# A minibinder for a ureidoglycine aminohydrolase cupin

A glutamate set among tyrosines, with a lysine nearby, marks the binding site on this target, an (S)-ureidoglycine aminohydrolase cupin domain-containing protein from Burkholderiaceae. All structures and binding effects described here are computed, not measured.

Target sequence: MIRRYPAALLLASTLLCAGAHAQTLHPVKLSKAELAGPVFQRPGVVKESKDGNHTSDFTSYTSPDKVFQTGVYQSGPVREEIREAPGTPYTEFLYFLSGGVKLTSSDGTVMQVHAGEAVTLPKGWTGVYESSGYTKLYALYDPSAAAPAKPVQ

Starting binder, 67 residues: GVEPIEEVVEVESEDELYREAERLLEEYREEYGGRITYKPPRRRYDFTYFTIYLDGKWLALFIFFVQ

Folding the sequences together gives this model.
């Protein structure tokens, strides 16, 4: 009987090659041309139609621990009231490519954010988010999301 | 004195999301009874969050990602 060490031991070099490919990280780019509109036709875009409003979200990056996400979001006219705890569930950095937003914090303070401007909504913010429509770049940060994921039973 | 929690939950489908949200709700109802209220799962970006309250105060936030 001939004992075969097989292709399985020679696959050690193959496993190393596969491991090298699995370990390579690449930058993620949102080009100017794509941000002009075509980005919202890519696979993985989440589109919603609710209350006569159409929204599109392309998530460009989500960190493995879910703490950090980036992308581009488009909305028609919207008014969102965030009045109850825990408020916004993450810290959100927004840069408006077009349109803008009116933010009314729970103490009545009003801020207008226009195209070409950026704003940070801290985790836990309560207030009113309203706009006649926009396209925004976003980065989301929630260090609490790094807690162990709960598996489905 | 219960401290609120935030937890990421990964599921394989939207159907599993709703089943798990219901299971979590029942788990809290078993412990706290009729003092439990909730907001239905709501999509934001590419995830869905689900909030549970005890006596009207935030108790748990679950953040669902569909694989």
């Amino acid at each position: 009987m001939i004992r075969r060490y097989p292709a399985a031991l020679l696959l050690a070099s193959t496993l190393l090659c596969a491991g090298a490919h699995a370990q390579t990280l690449h930058p993620v780019k949102l080009s100017k041309a794509e941000l002009a509109g075509p980005v919202f036709q890519r696979p993985g875009v989440v589109k919603e139609s609710k209350d006569g409003n159409h929204t599109s979200d392309f998530t460009s990056y989500t960190s493995p621990d879910k703490v950090f996400q980036t992308g581009v979001y488009q909305s028609g006219p919207v008014r969102e009231e965030i009045r109850e705890a825990p408020g916004t569930p993450y810290t959100e950095f927004l840069y408006f490519l077009s349109g803008g937003v009116k933010l009314t914090s729970s103490d009545g303070t009003v801020m207008q954010v226009h195209a070409g401007e950026a704003v940070t909504l801290p985790k836990g913010w309560t207030g009113v988010y309203e706009s006649s429509g926009y396209t925004k770049l976003y980065a989301l940060y929630d260090p609490s999301a790094a807690a162990p994921a709960k598996p489905v039973q | 004195g219960v401290e609120p929690i935030e937890e990421v939950v990964e599921v394989e489908s939207e159907d599993e999301l709703y089943r798990e949200a219901e299971r979590l709700l029942e788990e809290y109802r078993e412990e706290y009874g009729g003092r439990i209220t909730y907001k239905p799962p709501r999509r934001r970006y590419d995830f869905t969050y689900f909030t549970i309250y005890l006596d009207g105060k935030w108790l748990a936030l679950f953040i669902f990602f569909v694989q």

That glutamate is target E92. Each step edits the incumbent, the best binder so far.

## The loop and its supporting strands

What happens when R44H and Y45H come together? Predicted affinity decreases sharply, and no reliable pose emerges. In the incumbent, binder R44 on strand 3 forms a salt bridge with target E80. The loop residue Y45 lies against target D57, Y73, Y90, Y138 and L140 and hydrogen-bonds to E92 and K136. Shorter, mostly neutral histidines may fill these roles poorly, but the two effects cannot be separated.

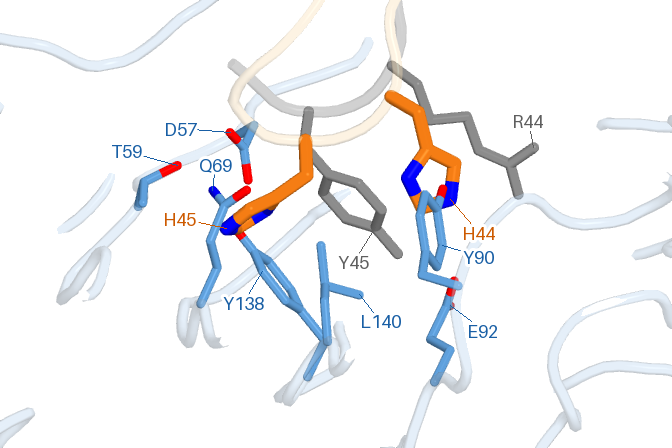
R44H and Y45H are laid onto the earlier pose, with old side chains gray, new ones orange and target residues, including Y90, E92 and Y138, blue. Each close-up shows one of several predicted models, with close polar atoms joined by dashes; the discussion ignores those that don't recur across predictions.

How does the binder fare with V9T on strand 1 and L61N on strand 5? It is predicted to bind far more weakly, and its placement is uncertain. Binder V9 only grazes target K150, as L61 does P86 and P89, so the contacts explain little. The more polar replacements might unsettle the binder's own fold.

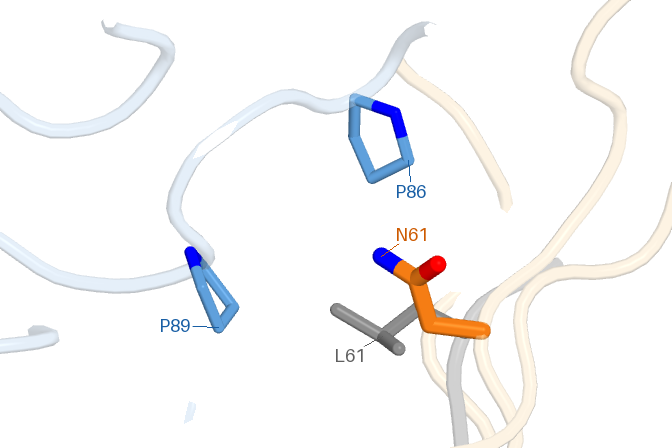
L61N is laid onto the earlier pose beside target P86 and P89.

What about E20L in the helix with R42D on strand 3? The modelled interface deteriorates badly, leaving no dependable pose. Binder E20 has no lasting target contact, whereas R42 pairs with target E80. An aspartate facing that glutamate plausibly causes repulsion, though E20L may contribute to the loss.

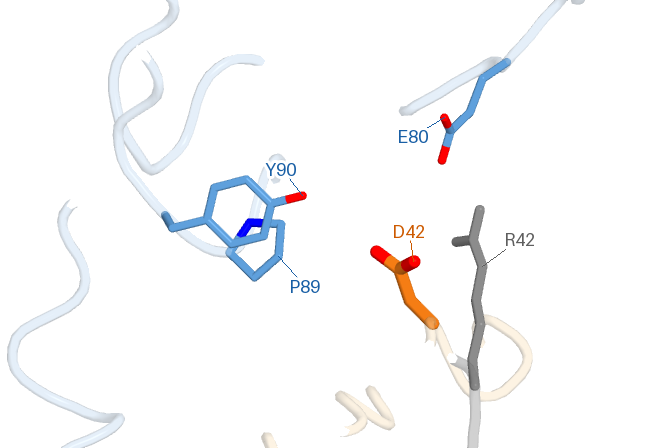
R42D is shown with target E80, P89 and Y90.

What does Y45Q do alone? Predicted affinity decreases steeply, and the binder cannot be placed with confidence. Glutamine can form hydrogen bonds, but probably lacks the broad, flat surface that binder Y45 lays against the target's tyrosines.

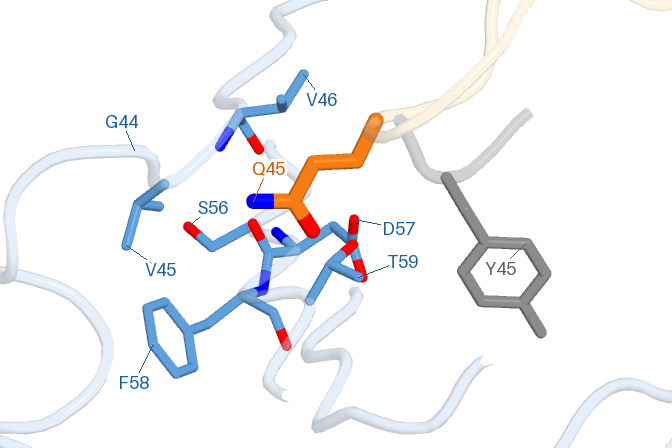
Y45Q is laid onto the earlier pose near target V46, D57 and T59.

And V8D on strand 1 together with Y45H? This variant is predicted to bind much more weakly, with no settled pose. Binder V8 rests on target A145, so aspartate brings charge to a nonpolar contact, while histidine may fall short of target E92 and K136. Either edit could be responsible.

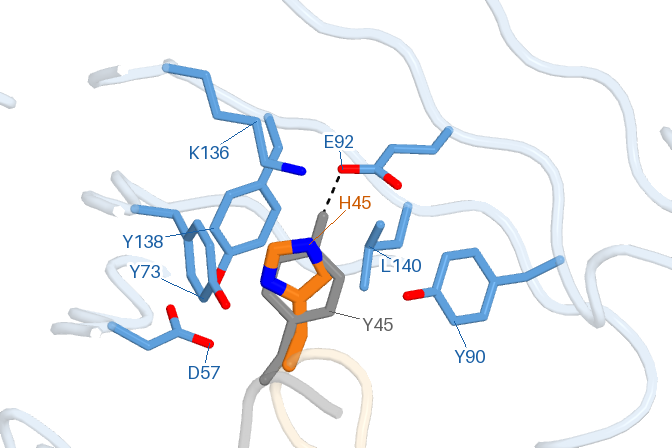
Y45H appears among target residues including Y73, E92 and K136.

What follows from E10H on strand 1 and R43K on strand 3? Predicted affinity is about the same, and neither edit is kept. Binder H10 still touches target K66, without the former salt bridge. K43 preserves the salt bridge to target E48 but leaves V46, and binder D46 loses its hydrogen bond to target T59. These contacts seem to allow some variation.

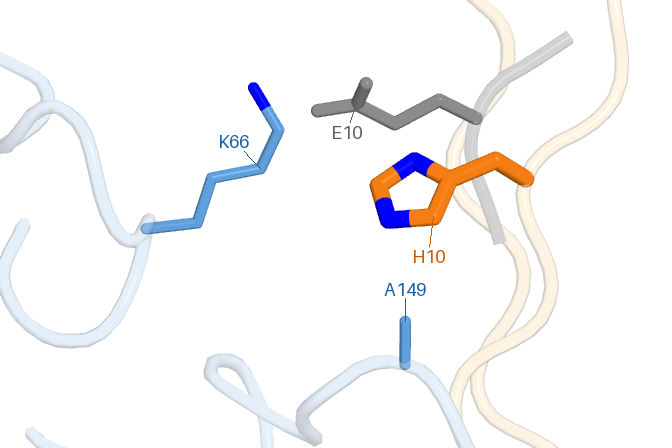
E10H is shown with target K66 and A149.

How does the loop take Y45L? The modelled interface deteriorates severely, and no convincing pose remains. Leucine is hydrophobic but has neither a ring nor a polar group for target E92 and K136. Together with the glutamine result, this suggests that neither polarity nor hydrophobicity suffices alone.

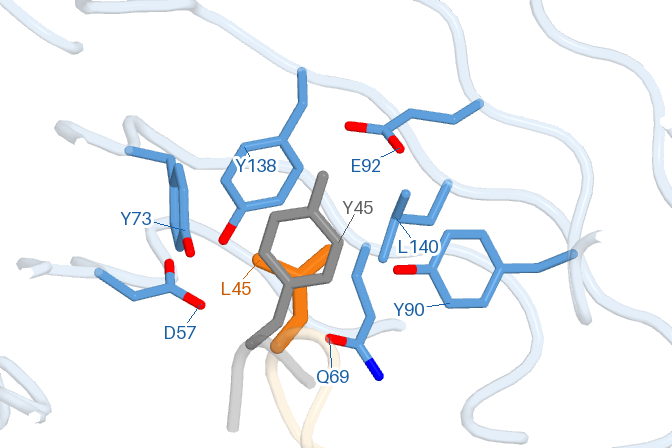
Y45L is shown with target residues including Y73, Y90, E92 and L140.

What comes of R42K on strand 3? Predicted affinity increases, and this variant becomes the incumbent. Lysine keeps the salt bridge that arginine makes with target E80, while binder Y45 loses contact with target Y90. A positive charge suits the acidic partner, but the contacts do not explain lysine's advantage.

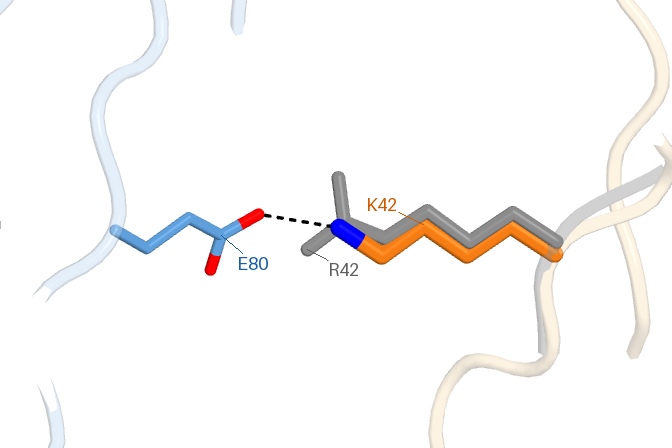
R42K is shown beside target E80.

What does D46P do in the loop? The binder is predicted to bind far more weakly and has no trustworthy pose. Binder D46 touches target T59 and hydrogen-bonds to Q69. Proline's side chain cannot make that bond, and its constrained backbone may also displace the neighbouring Y45.

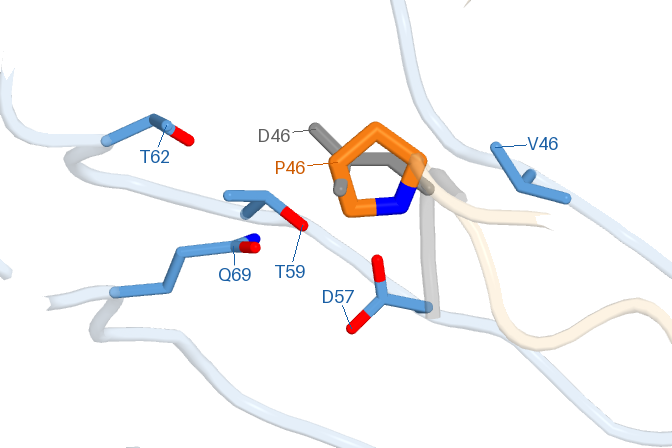
D46P is laid onto the earlier pose near target D57, T59 and Q69.

## The helix, the loop and the outer contacts

What if R23E in the helix accompanies Y45H? The modelled interface improves, and both edits join K42 in the incumbent. Binder position 23 makes no stable target contact before or after. In a shifted pose, H45 gives up tyrosine's hydrogen bonds to target E92 and K136, bonds to D57 instead and stays against Y73, Y138 and L140. Binder E6 gains a hydrogen bond to target S144, while binder D46 loses its bond to Q69. Histidine can therefore serve here, apparently depending on the rest of the sequence.

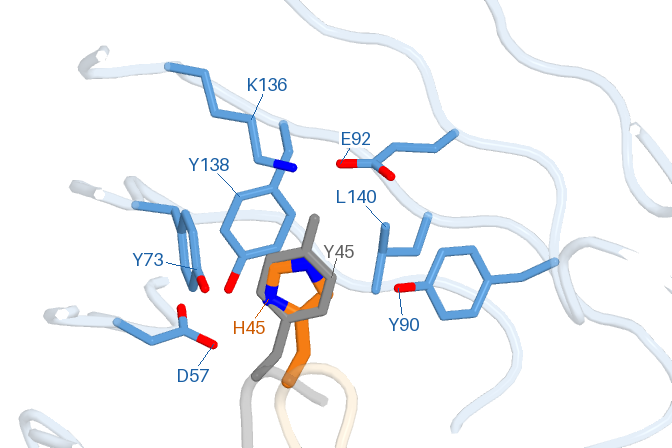
Y45H is shown with target residues including D57, Y73, Y138 and L140.

How do L61Y and F65Q, both on strand 5, fare? Predicted affinity decreases greatly, and the pose is unresolved. Binder L61 only brushes target P86 and P89, while F65 lies against K66. Tyrosine may crowd position 61, or glutamine may lose useful ring packing at 65.

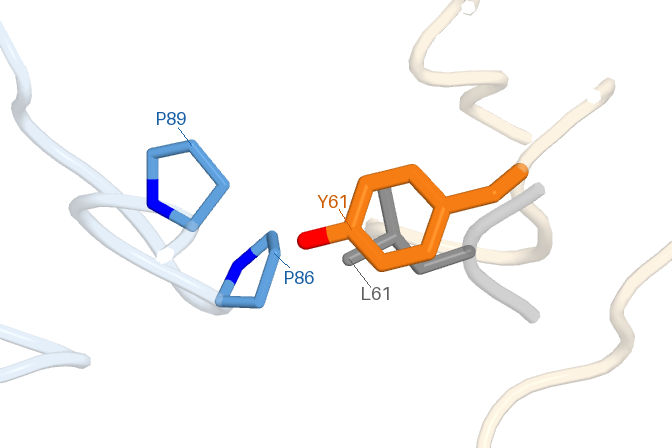
L61Y appears beside target P86 and P89.

What about D46H with F65Y? Predicted binding is essentially unchanged, so the incumbent stays. Binder H46 retains the hydrogen bond to target T59 but no longer touches Q69, and Y65 keeps a ring against target K66. The pose shifts, bringing binder V11, E16 and E20 against target I2 without evident benefit.

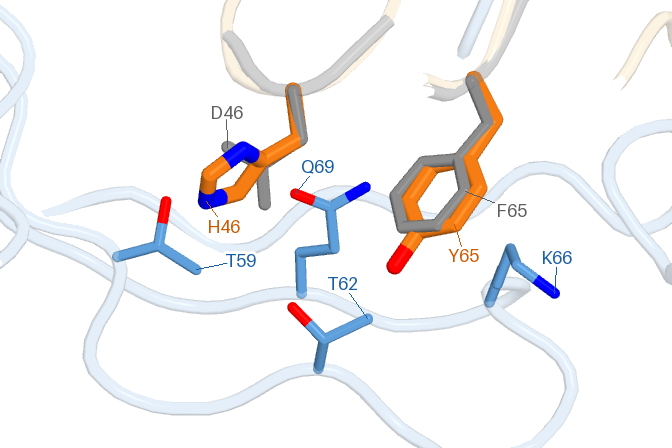
D46H and F65Y are shown with target T59, T62, K66 and Q69.

What happens when E23R restores the helix's original arginine? The variant is predicted to bind much more weakly, and its pose moves. This step isolates position 23 and favors glutamate, at least alongside H45. Neither side chain touches the target consistently, so contacts offer no explanation; longer-range electrostatics or an effect within the binder is possible.

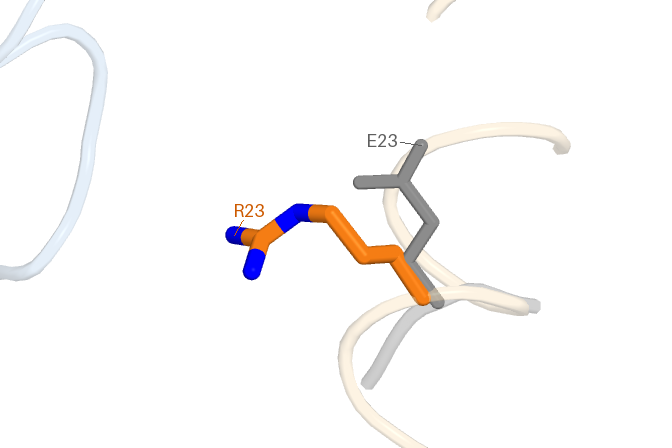
E23R is shown with the old binder laid onto the new pose and no target residue near enough to draw.

What is the effect of Y53H on strand 4? The modelled interface deteriorates markedly. Histidine retains the hydrogen bond to the backbone of target A85, and binder T51 gains contact with P86. However, binder K39 loses its salt bridge and packing with target E84, and binder E6 no longer rests against S144. The cost of the smaller ring may thus be indirect.

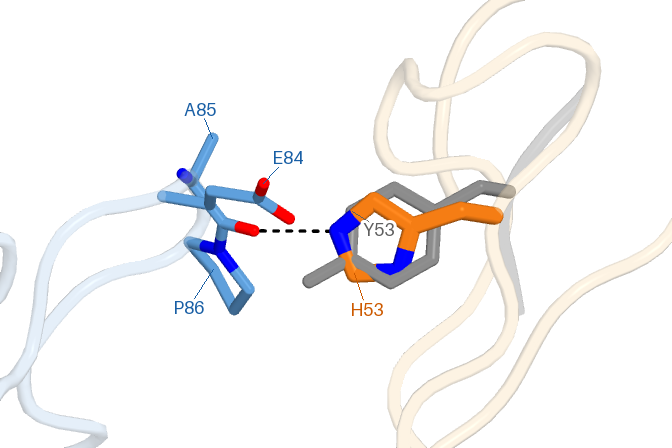
Y53H is shown with target E84, A85 and P86.

How does the design respond to Y28K in the helix and H45S in the loop? Predicted affinity decreases sharply, with no credible pose. Binder Y28 has no persistent target contact, while H45 lies against target D57, Y73, Y138 and L140. Serine probably leaves that space underfilled, although Y28K could also disturb the fold.

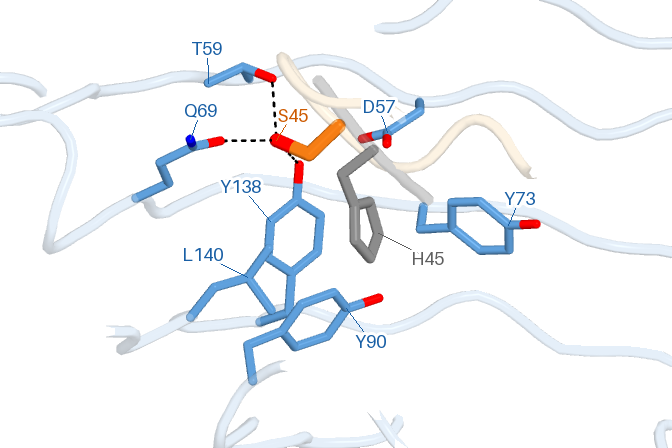
H45S appears among target residues including D57, Y73, Y138 and L140.

And Y28F by itself? Predicted affinity holds roughly level, and the edit is not kept. Neither ring engages the target steadily, though binder E7 gains contact with target K150. The hydroxyl at position 28 appears dispensable.

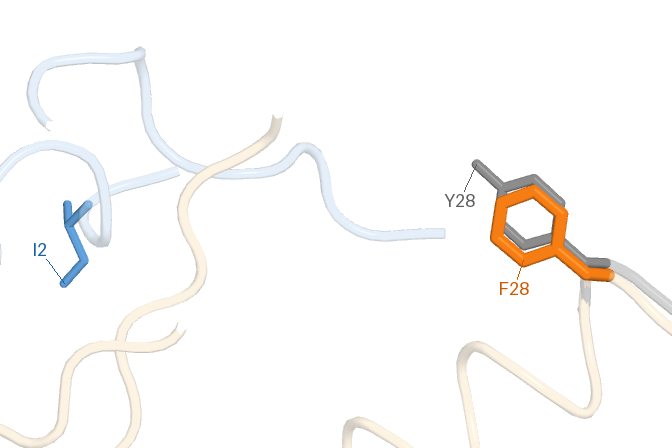
Y28F is shown with target I2.

## The loop with strands 4 and 1

What results from H45Y together with F47R on strand 4? The binder is predicted to bind more tightly, and both edits enter the incumbent. As the pose shifts, Y45 trades histidine's bond to target D57 for hydrogen bonds to E92 and K136, and also touches Y90. Where F47 rests against target K66 and A145, R47 hydrogen-bonds to Q69 and the backbone of K66. Binder Y49 gains a bond to target D142, while binder D46 releases T59. Better polar pairing may explain the gain, but neither edit can take sole credit.

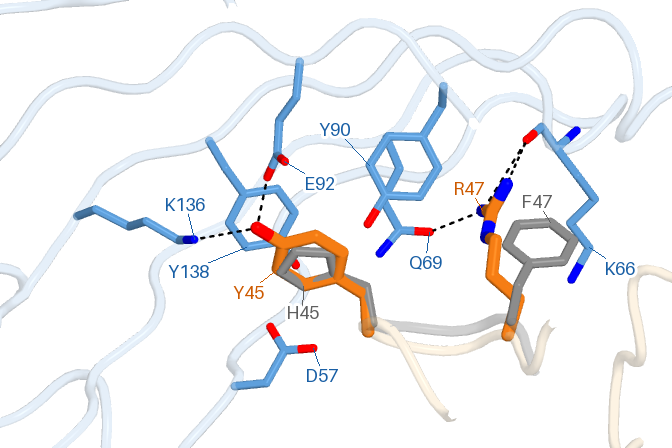
H45Y and F47R are shown with target residues including K66, Q69, E92 and K136.

What does E7M on strand 1 change? The modelled interface is about as good as before, and the incumbent stands. Binder E7's salt bridge with target R4 gives way to methionine packing against K150. Binder V8 gains a backbone hydrogen bond with target P148 and binder E20 a salt bridge with K150, while E6 loses its packing against target S144. These exchanges seem to balance.

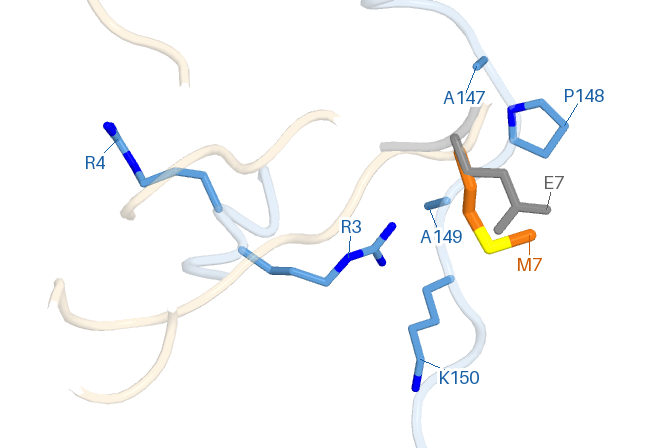
E7M is shown with target residues including R4, P148 and K150.

## The whole interface

The best design carries R23E, R42K and F47R, with tyrosine restored at position 45. It is predicted to bind far more tightly than the start.

Final binder: GVEPIEEVVEVESEDELYREAEELLEEYREEYGGRITYKPPKRRYDRTYFTIYLDGKWLALFIFFVQ

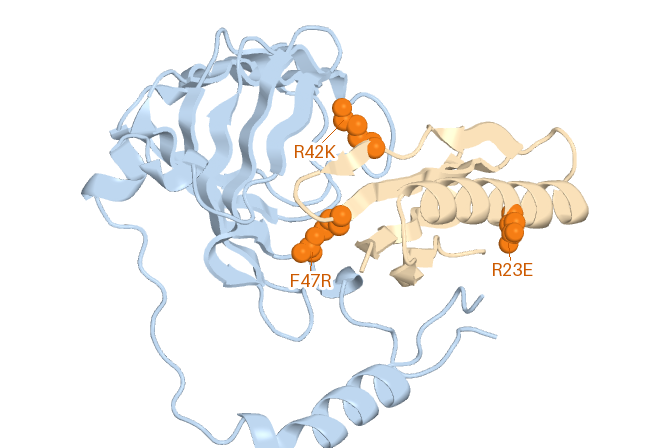
The final complex shows the target in pale blue and the binder in pale orange, with side chains that differ from the start as orange spheres.

What does this target want from a binder? The predictions favor a ring that can hydrogen-bond at binder position 45, set against target Y73, Y138 and L140. Tyrosine reaches E92 and K136, while histidine serves only in some backgrounds. With tyrosine there, they favor arginine at 47, donating hydrogen bonds to target Q69 and the K66 backbone.

They also favor a basic strand 3. Binder R43 pairs with target E48 and R44 with E80, and lysine is preferred at 42, although it has no steady contact in the final model. Aromatic binder residues complete the surface: Y49 by target P89 and Y90, Y53 and W58 by A85, and F65 by K66. Away from the interface, glutamate is favored over arginine at 23, at least alongside H45.

The predictions argue against a nonaromatic residue at 45, proline at 46 and histidine at 53. Less certainly, because those edits come in pairs, they also disfavor an acid at 42 and replacing L61 with asparagine or tyrosine.